The target is a HEAT repeat domain-containing protein from Bacteroidota.

Target sequence: MTDINQKLEIAYDLMVDNHDAFKEELKTLIATPSSINDTNRFASLLVSLKGQDFIEPLLQTISLSKKGDVWLSDFLFAVVELVDESPEDLEFITPENLVEKLGDWISGSPGELAWKAAGLLKFHQSDAAEKIQLKKLEEHDDFFLTYVECLLGLIWYNKEKHMDLVKKIANDESRDPELRQFAADIERKYC

Starting nanobody, numbered sequentially along the chain: ELQLVESGGGLVQAGGSLTVSCAASGRGFQTYYSGWSRQAPGKERELVAGIHSSGKIEYADTVKGRFTISRDNAKNTLYLQMNSLKPEDTAMYYCAAFVYKDFHSFHEYWGQGTQVTVSG

Computed backbone of the complex, before any changes:
């Protein structure tokens, strides 16, 4: 993170009295992510600034990204953290076909990309998202947090419809212990 | 909050060994899933090794038999011992811990990374 941190600190120092110019520089970097030499640290910086203004630029860049882009998981992380810490009534523009693209990554890119894509998908709370989440939960061989995110999405969308699945997962000995405990906690909270 | 600081990276010849460490401040590791990810230039970040809160350990297929993860709860330190290193193990290695954040999701804590470079 040394290069990106020092670049942003220098830019910030030069623009101490002009926050709009500083924000526009960060949005320019979001739109040109191949120019960033440490997207993990850049994403962490965006989250630490808690700037809701970055959500739509991040979604736009994510919607134009593809599997293999080195910034993709970091930008998914950043937008999820920013949305999660935002007011529940916050509105932002979601790019067309983002749900389908997230679904493709969830099904086709097991590991960190599927996990991060599932994390963003849970905020969409729709029949399309529900179908993707249910299908993914039929699998057992991906990272357990991917299944946590899928289950969260189902619960946020229609808790009563999916409580039998929550109970099934809580008692499924083939599942990772953290996923089982998570399901048990959901059951305890709502039953 | 949990803060993570990696150390022990460096340059090593192929076939060699290296141990990287991650010191945690604040809470210790014993209630979290914790582990190591790596990112090579031009490649996606990948989870390499992890320890569940139960103590169950998992490795990526690419490192099984060569890497050993361990946790010292008394010292709040996570280790990755890397043996039989190959040039394709060259990457920035990140320490991570994931803690249950209420029923919304797990929260992620990441270190700043330590570089491992395998020559030859």
């Amino acid at each position: 993170m040394t290069d990106i941190n020092q670049k942003l600190e220098i830019a910030y120092d030069l623009m101490v009295d002009n926050h709009d110019a500083f924000k526009e520089e960060l949005k320019t970097l979001i739109a040109t992510p191949s120019s960033i030499n440490d997207t993990n640290r850049f994403a962490s910086l965006l989250v630490s600034l808690k700037g809701q203004d970055f959500i739509e630029p991040l979604l736009q860049t994510i919607s134009l990204s593809k599997k293999g882009d080195v910034w993709l998981s970091d930008f998914l992380f950043a937008v999820v953290e920013l949305v999660d810490e935002s007011p529940e009534d916050l509105e932002f523009i979601t790019p067309e076909n983002l749900v389908e693209k997230l679904g493709d990554w969830i099904s086709g890119s097991p590991g960190e990309l599927a996990w991060k894509a599932a994390g963003l998908l849970k905020f969409h709370q729709s029949d399309a998202a529900e179908k993707i989440q249910l299908k993914k939960l039929e699998e057992h061989d991906d990272f357990f947090l991917t299944y946590v995110e899928c289950l969260l999405g189902l619960i946020w969308y229609n808790k009563e419809k999916h409580m039998d699945l929550v109970k099934k997962i809580a008692n499924d000995e083939s599942r990772d212990p953290e996923l089982r405990q998570f399901a048990a906690d959901i059951e305890r909270k709502y039953c | 909050e949990l803060q993570l600081v990696e150390s022990g990276g460096g340059l090593v010849q192929a076939g060699g060994s290296l141990t990287v460490s991650c010191a945690a401040s604040g809470r210790g590791f014993q209630t979290y899933y914790s582990g190591w990810s790596r990112q090579a230039p031009g490649k996606e970040r990948e989870l390499v090794a992890g320890i569940h809160s139960s103590g169950k350990i998992e490795y990526a297929d690419t490192v099984k038999g060569r890497f050993t993860i361990s946790r010292d709860n008394a010292k709040n330190t996570l280790y990755l011992q890397m043996n039989s290193l190959k040039p394709e193990d060259t990457a920035m290695y990140y320490c991570a811990a994931f803690v249950y954040k209420d029923f919304h999701s797990f929260h992620e804590y990441w270190g700043q990374g330590t570089q491992v470079t395998v020559s030859g």

All structures and binding outcomes here are computed predictions, and none has been measured.

## Variant 1: H104G

Gain, loss or no change from H104G? Essentially no change is predicted. In the binder's CDR3 loop, H104 only grazes the target's L152 and W156, and glycine merely brushes target F182, which binder Y100 stops touching. The histidine probably contributes little. The starting design remains the incumbent.

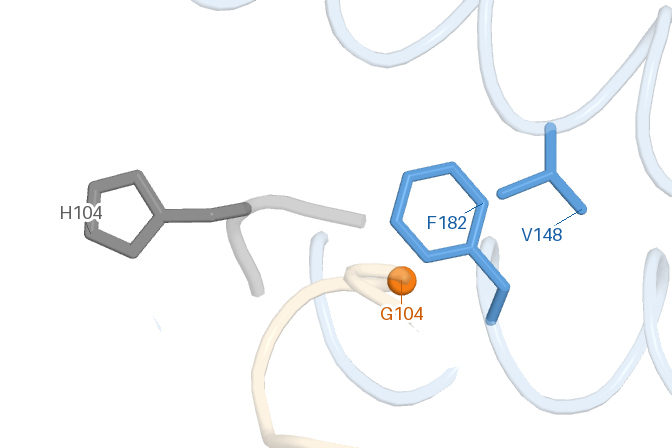
H104G near target V148 and F182, with the old binder overlaid on the new pose, the old side chain in gray, the new residue in orange and target residues in blue. The close-ups each come from a single predicted structure, whose polar contacts are dashed; the text goes by what most predictions agree on, which may be fewer bonds.

## Variant 2: H104L

H104L would impair recognition of the target: true? Not true; predicted recognition improves greatly. Where histidine made glancing contact, leucine settles against the target's F182 and I186, likely covering a hydrophobic patch that glycine cannot fill. Some other CDR3 contacts lapse, but in CDR1, Y32 gains target F144 and L145, and Y33 also reaches L145. This variant becomes the incumbent.

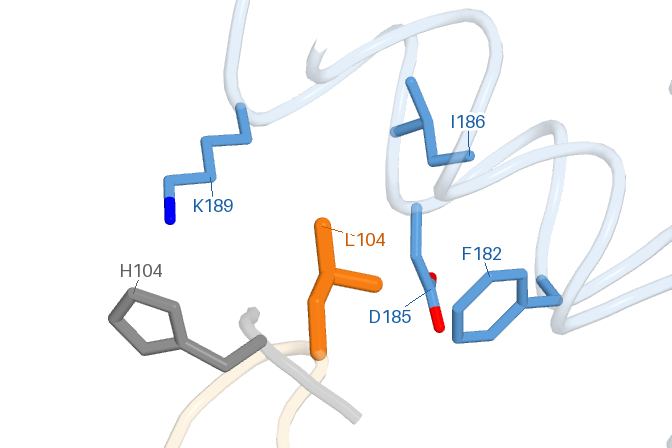
H104L beside target F182, D185, I186 and K189, with the old binder overlaid on the new pose.

## Variant 3: K101R

Does K101R make the binder less effective? No, it is predicted to bind about equally well. CDR3's K101 forms salt bridges with the target's D84 and E85, while arginine keeps only the bridge to E85. Either positive side chain seems to suit this acidic spot. K101 stays.

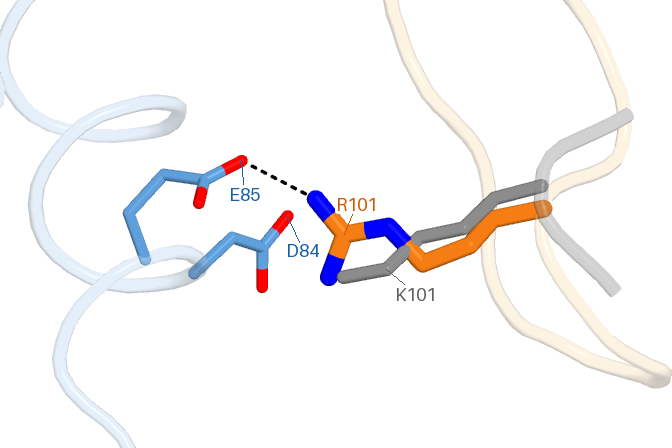
K101R with target D84 and E85.

## Variant 4: K56N

Is K56N a gain, a loss or neither? A predicted gain. In CDR2, K56 gives up a salt bridge to the target's D176, and the shorter, neutral asparagine just skims target P177 and E178. These contacts do not explain the improvement. K56N joins H104L in the incumbent.

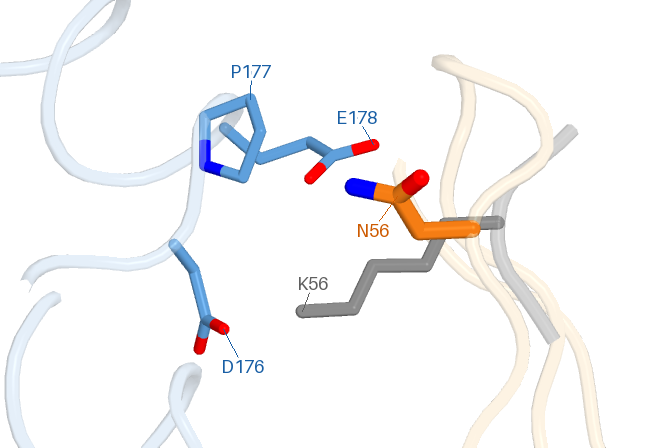
K56N near target D176, P177 and E178.

## Variant 5: Y33F/K101R

Is it true that Y33F/K101R would impair recognition? Yes, predicted recognition suffers. Binder position 33 loses its hydroxyl but still lies against the target's F143, F144 and L145. Arginine preserves the lysine's salt bridge to target D84 and adds a hydrogen bond to that residue's backbone. Neither set of contacts reveals a culprit, and the pair is dropped.

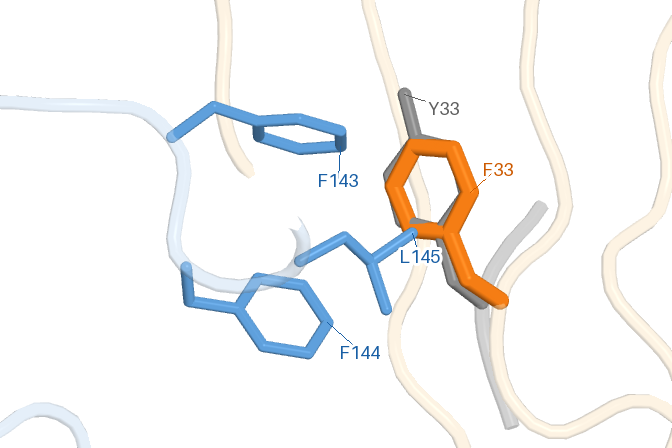
Y33F against target F143, F144 and L145.

## Variant 6: H52S/F103D

Does H52S/F103D render the binder less effective? Yes, weaker binding is expected. In CDR2, serine keeps the histidine's hydrogen bond to target E178 but no longer reaches target F144. In CDR3, F103 rested on the target's D185 and K189, whereas aspartate hardly meets K189. Losing either ring could matter, as could bringing a negative charge near D185. Neither edit is kept.

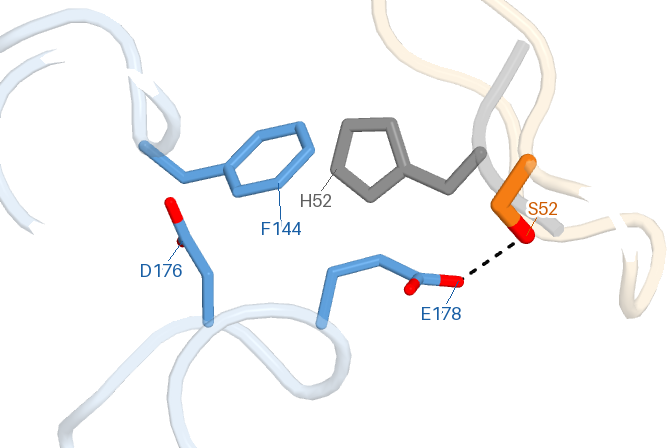
H52S with target F144, D176 and E178.

## Variant 7: F103L/F106M

Gain, loss or no change from F103L/F106M? A predicted loss. Within CDR3, L103 retains the target's D185 and K189 and adds F182, while position 106 moves from target F182 to L145. Binder Y100 gains contacts, but binder Y32 loses target F144 and L145. The rearrangement may be costly, though it cannot be pinned on either edit. The incumbent stands.

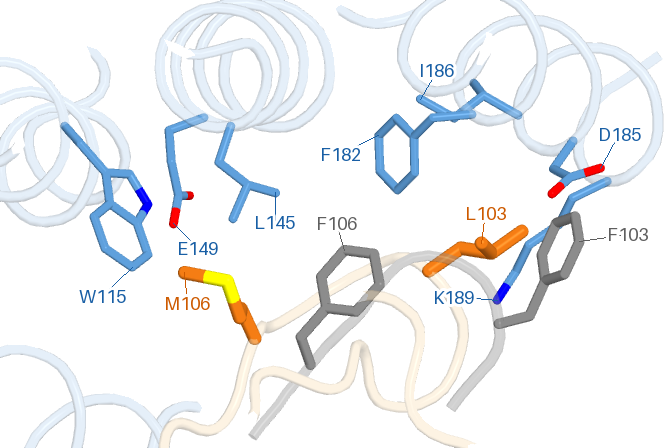
F103L/F106M among target residues including L145, F182, D185 and K189.

## Variant 8: F106L

F106L would impair recognition: true? True, and the predicted loss is large. Like methionine, leucine contacts the target's L145 instead of F182. Binder Y32 and Y33 both lose L145, and Y32 also leaves target F144. Hydrophobicity alone seems insufficient here, and the flat ring may help the loops sit together on the target. F106 stays.

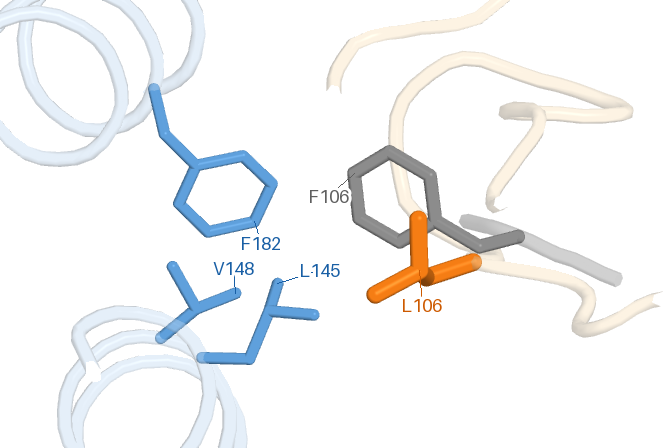
F106L with target L145, V148 and F182.

## Variant 9: Y32V

Is the binder less effective with Y32V? Yes, modelled binding weakens. This CDR1 tyrosine leans on the target's F144 and L145 and hydrogen-bonds to the backbone of target E178. Valine keeps only F144, probably because it is too short to span the patch and has no polar tip. Y32 is retained.

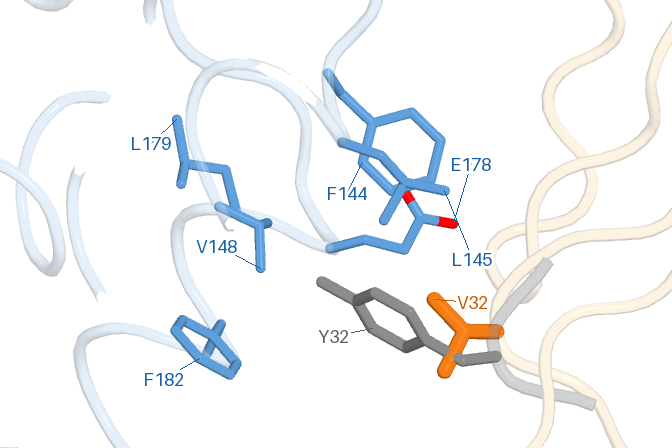
Y32V near target residues including F144, L145 and E178.

## Variant 10: F106Y

Does F106Y bring a gain, a loss or no change? A computed loss. Tyrosine hydrogen-bonds to the target's W115 and E149 and touches L145, but leaves F182. Binder L104 loses F182 too, and binder Y33 loses L145. The new polar bonds apparently fail to repay the disturbed hydrophobic packing, and the incumbent holds.

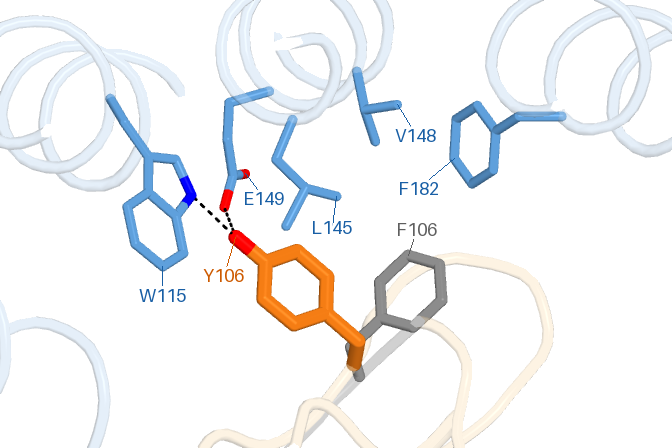
F106Y among target W115, L145, V148, E149 and F182.

## Variant 11: F106V

Is it true that F106V would impair recognition? Yes, predicted recognition falls sharply. The small, branched valine sits by the target's L145 and E149, away from F182. As with leucine, both binder Y32 and Y33 lose L145, again suggesting that this CDR3 side chain affects how CDR1 fits. The edit is discarded.

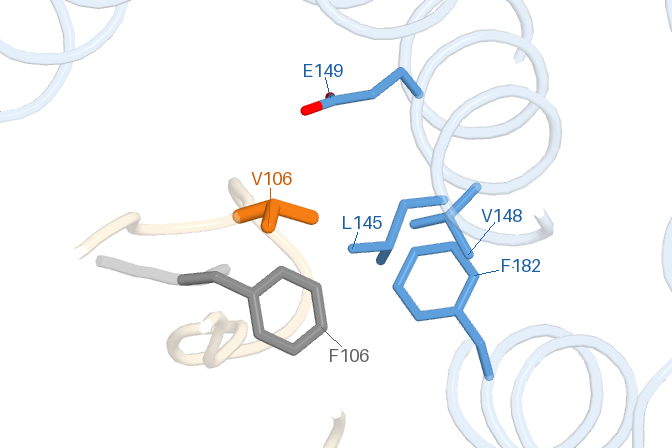
F106V with target L145, V148, E149 and F182.

## Variant 12: F103Y

Does F103Y make the binder less effective? No, predicted binding is about the same. The ring still rests on the target's D185 and K189, and now also touches and hydrogen-bonds to target R188. On such a charged surface, a new bond may do little more than replace one to water. The incumbent keeps F103.

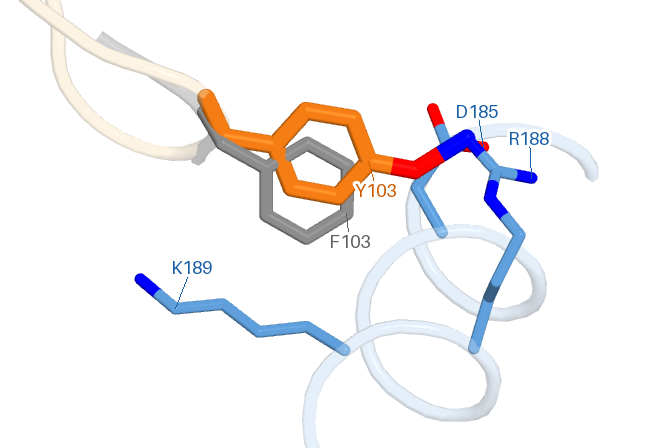
F103Y beside target D185, R188 and K189.

## Variant 13: F103H

Gain, loss or no change from F103H? No real change is predicted. Histidine gives up the target's D185 but stays against K189 and forms a hydrogen bond with it. This binder position appears to accept rings of differing polarity. The edit is not carried forward.

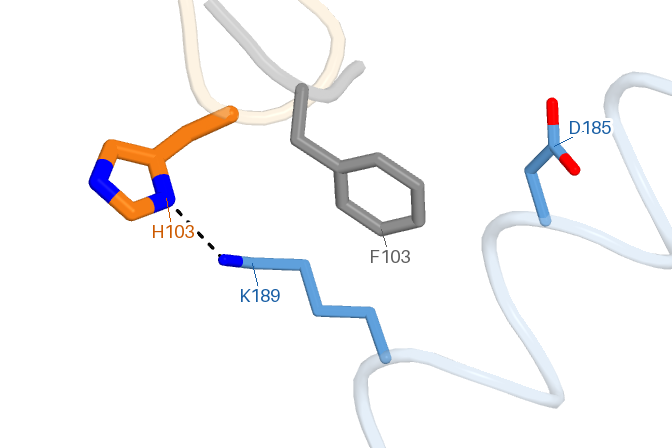
F103H beside target D185 and K189.

## Variant 14: Y33Q/F103Y

Y33Q/F103Y would impair recognition: true? True, by a wide predicted margin. The variant cannot be placed reliably on the target, so its contacts are unknown. Glutamine removes the ring that covered the target's F143, F144 and L145. Since F103Y alone was tolerated, Y33Q is the likelier cause, though a joint effect remains possible. Both are dropped.

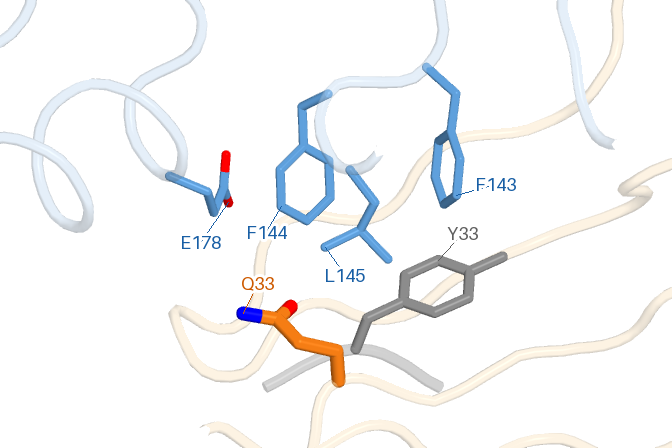
Y33Q with target F143, F144, L145 and E178.

## Variant 15: Y33F

Does Y33F alone render the binder less effective? Yes, computed binding is weaker. Phenylalanine meets the same target trio of F143, F144 and L145, while binder L47 slips away from target G111. The hydroxyl seems to matter, although the contacts do not show why. This edit could also account for the loss with Y33F/K101R. Y33 stays.

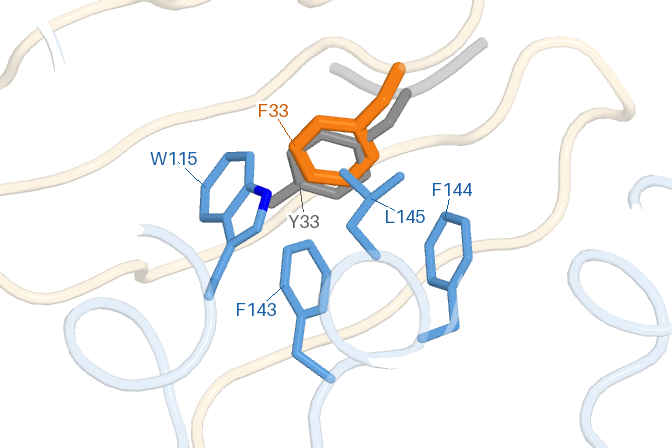
Y33F with target W115, F143, F144 and L145.

## Variant 16: E108D

Is E108D a gain, a loss or neither? Neither, according to the prediction. The shorter CDR3 acid keeps the contact with target F77 and the salt bridge to target K116. Its backbone gains a hydrogen bond to target E81, but the two negative charges remain close. The acids seem interchangeable, and the incumbent keeps E108.

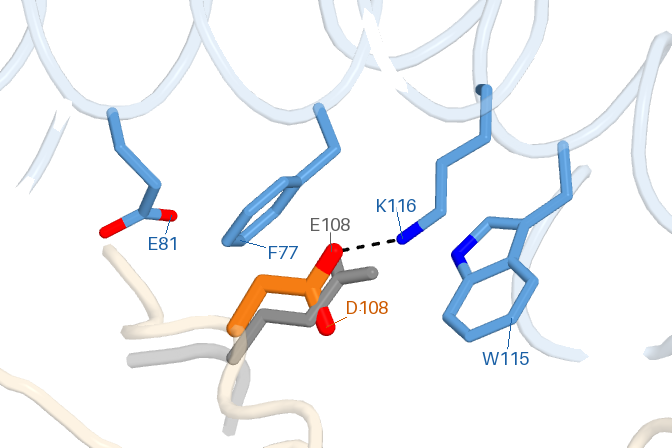
E108D among target F77, E81, W115 and K116.

## Variant 17: Y33R

Is it true that Y33R would impair recognition? Yes, the predicted damage is large. Arginine keeps the target's F143 and F144 and adds a salt bridge to E178, but both it and binder Y32 lose target L145. A charge pair looks like poor compensation for an aromatic ring on this hydrophobic patch. The incumbent is unchanged.

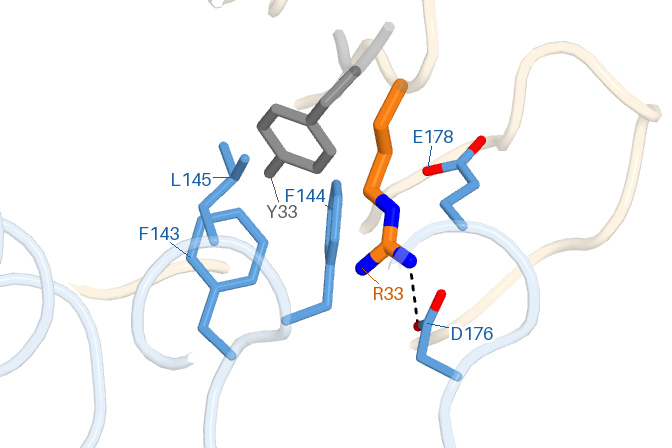
Y33R near target F143, F144, L145, D176 and E178.

## Variant 18: E58Y/F98V

Does E58Y/F98V make the binder less effective? No, it is predicted to bind more effectively. In CDR2, E58 sat near the target's similarly charged D176, whereas tyrosine lies against target F143. In CDR3, the smaller V98 keeps target W115 and releases L145. Binder L104 and F106 now reach target L152, and F106 adds V148.

Relieved repulsion, new aromatic contact and extra room for CDR3 could all contribute, but neither edit is tested alone. Both enter the incumbent.

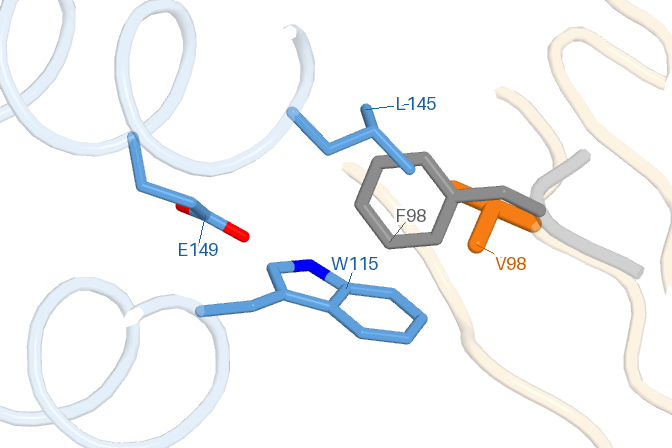
F98V with target W115, L145 and E149.

## The resulting design

The best design is K56N/E58Y/F98V/H104L, which has a confidently modelled interface and is predicted to bind far better than the starting nanobody.

Its sequence: ELQLVESGGGLVQAGGSLTVSCAASGRGFQTYYSGWSRQAPGKERELVAGIHSSGNIYYADTVKGRFTISRDNAKNTLYLQMNSLKPEDTAMYYCAAVVYKDFLSFHEYWGQGTQVTVSG

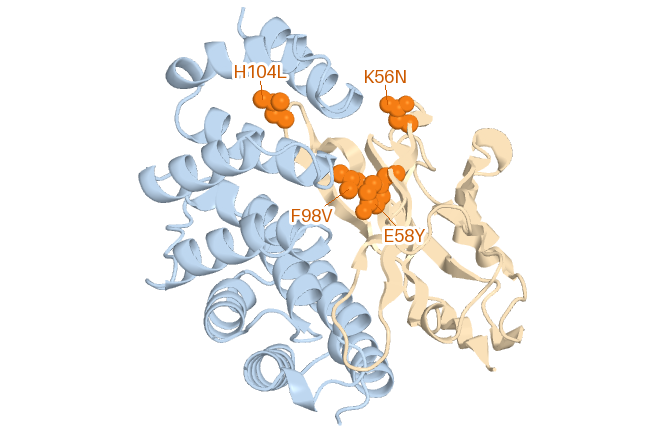
The whole final complex, with the target in pale blue, the binder in pale orange and side chains that differ from the start as orange spheres.

## What this target wants

The predictions favor covering the target's hydrophobic surface, from F143, F144 and L145 across to L152, F182 and I186. On the binder, that calls for tyrosines at 32 and 33, phenylalanine at 106 and leucine at 104, the source of the largest gain. They also favor neutral asparagine at 56, and tyrosine at 58 together with valine at 98.

Charged parts of the target appear more forgiving. The binder can carry lysine or arginine at 101, either acid at 108, and phenylalanine, tyrosine or histidine at 103. Framework contacts, including binder R45's salt bridges to target D74 and E112, also line the interface but are untested.

The predictions argue against replacing binder Y32, Y33 or F106, even by removing the hydroxyl at 33 or adding one at 106. Above all, they discourage giving up the fit of those rings for an extra hydrogen bond or salt bridge.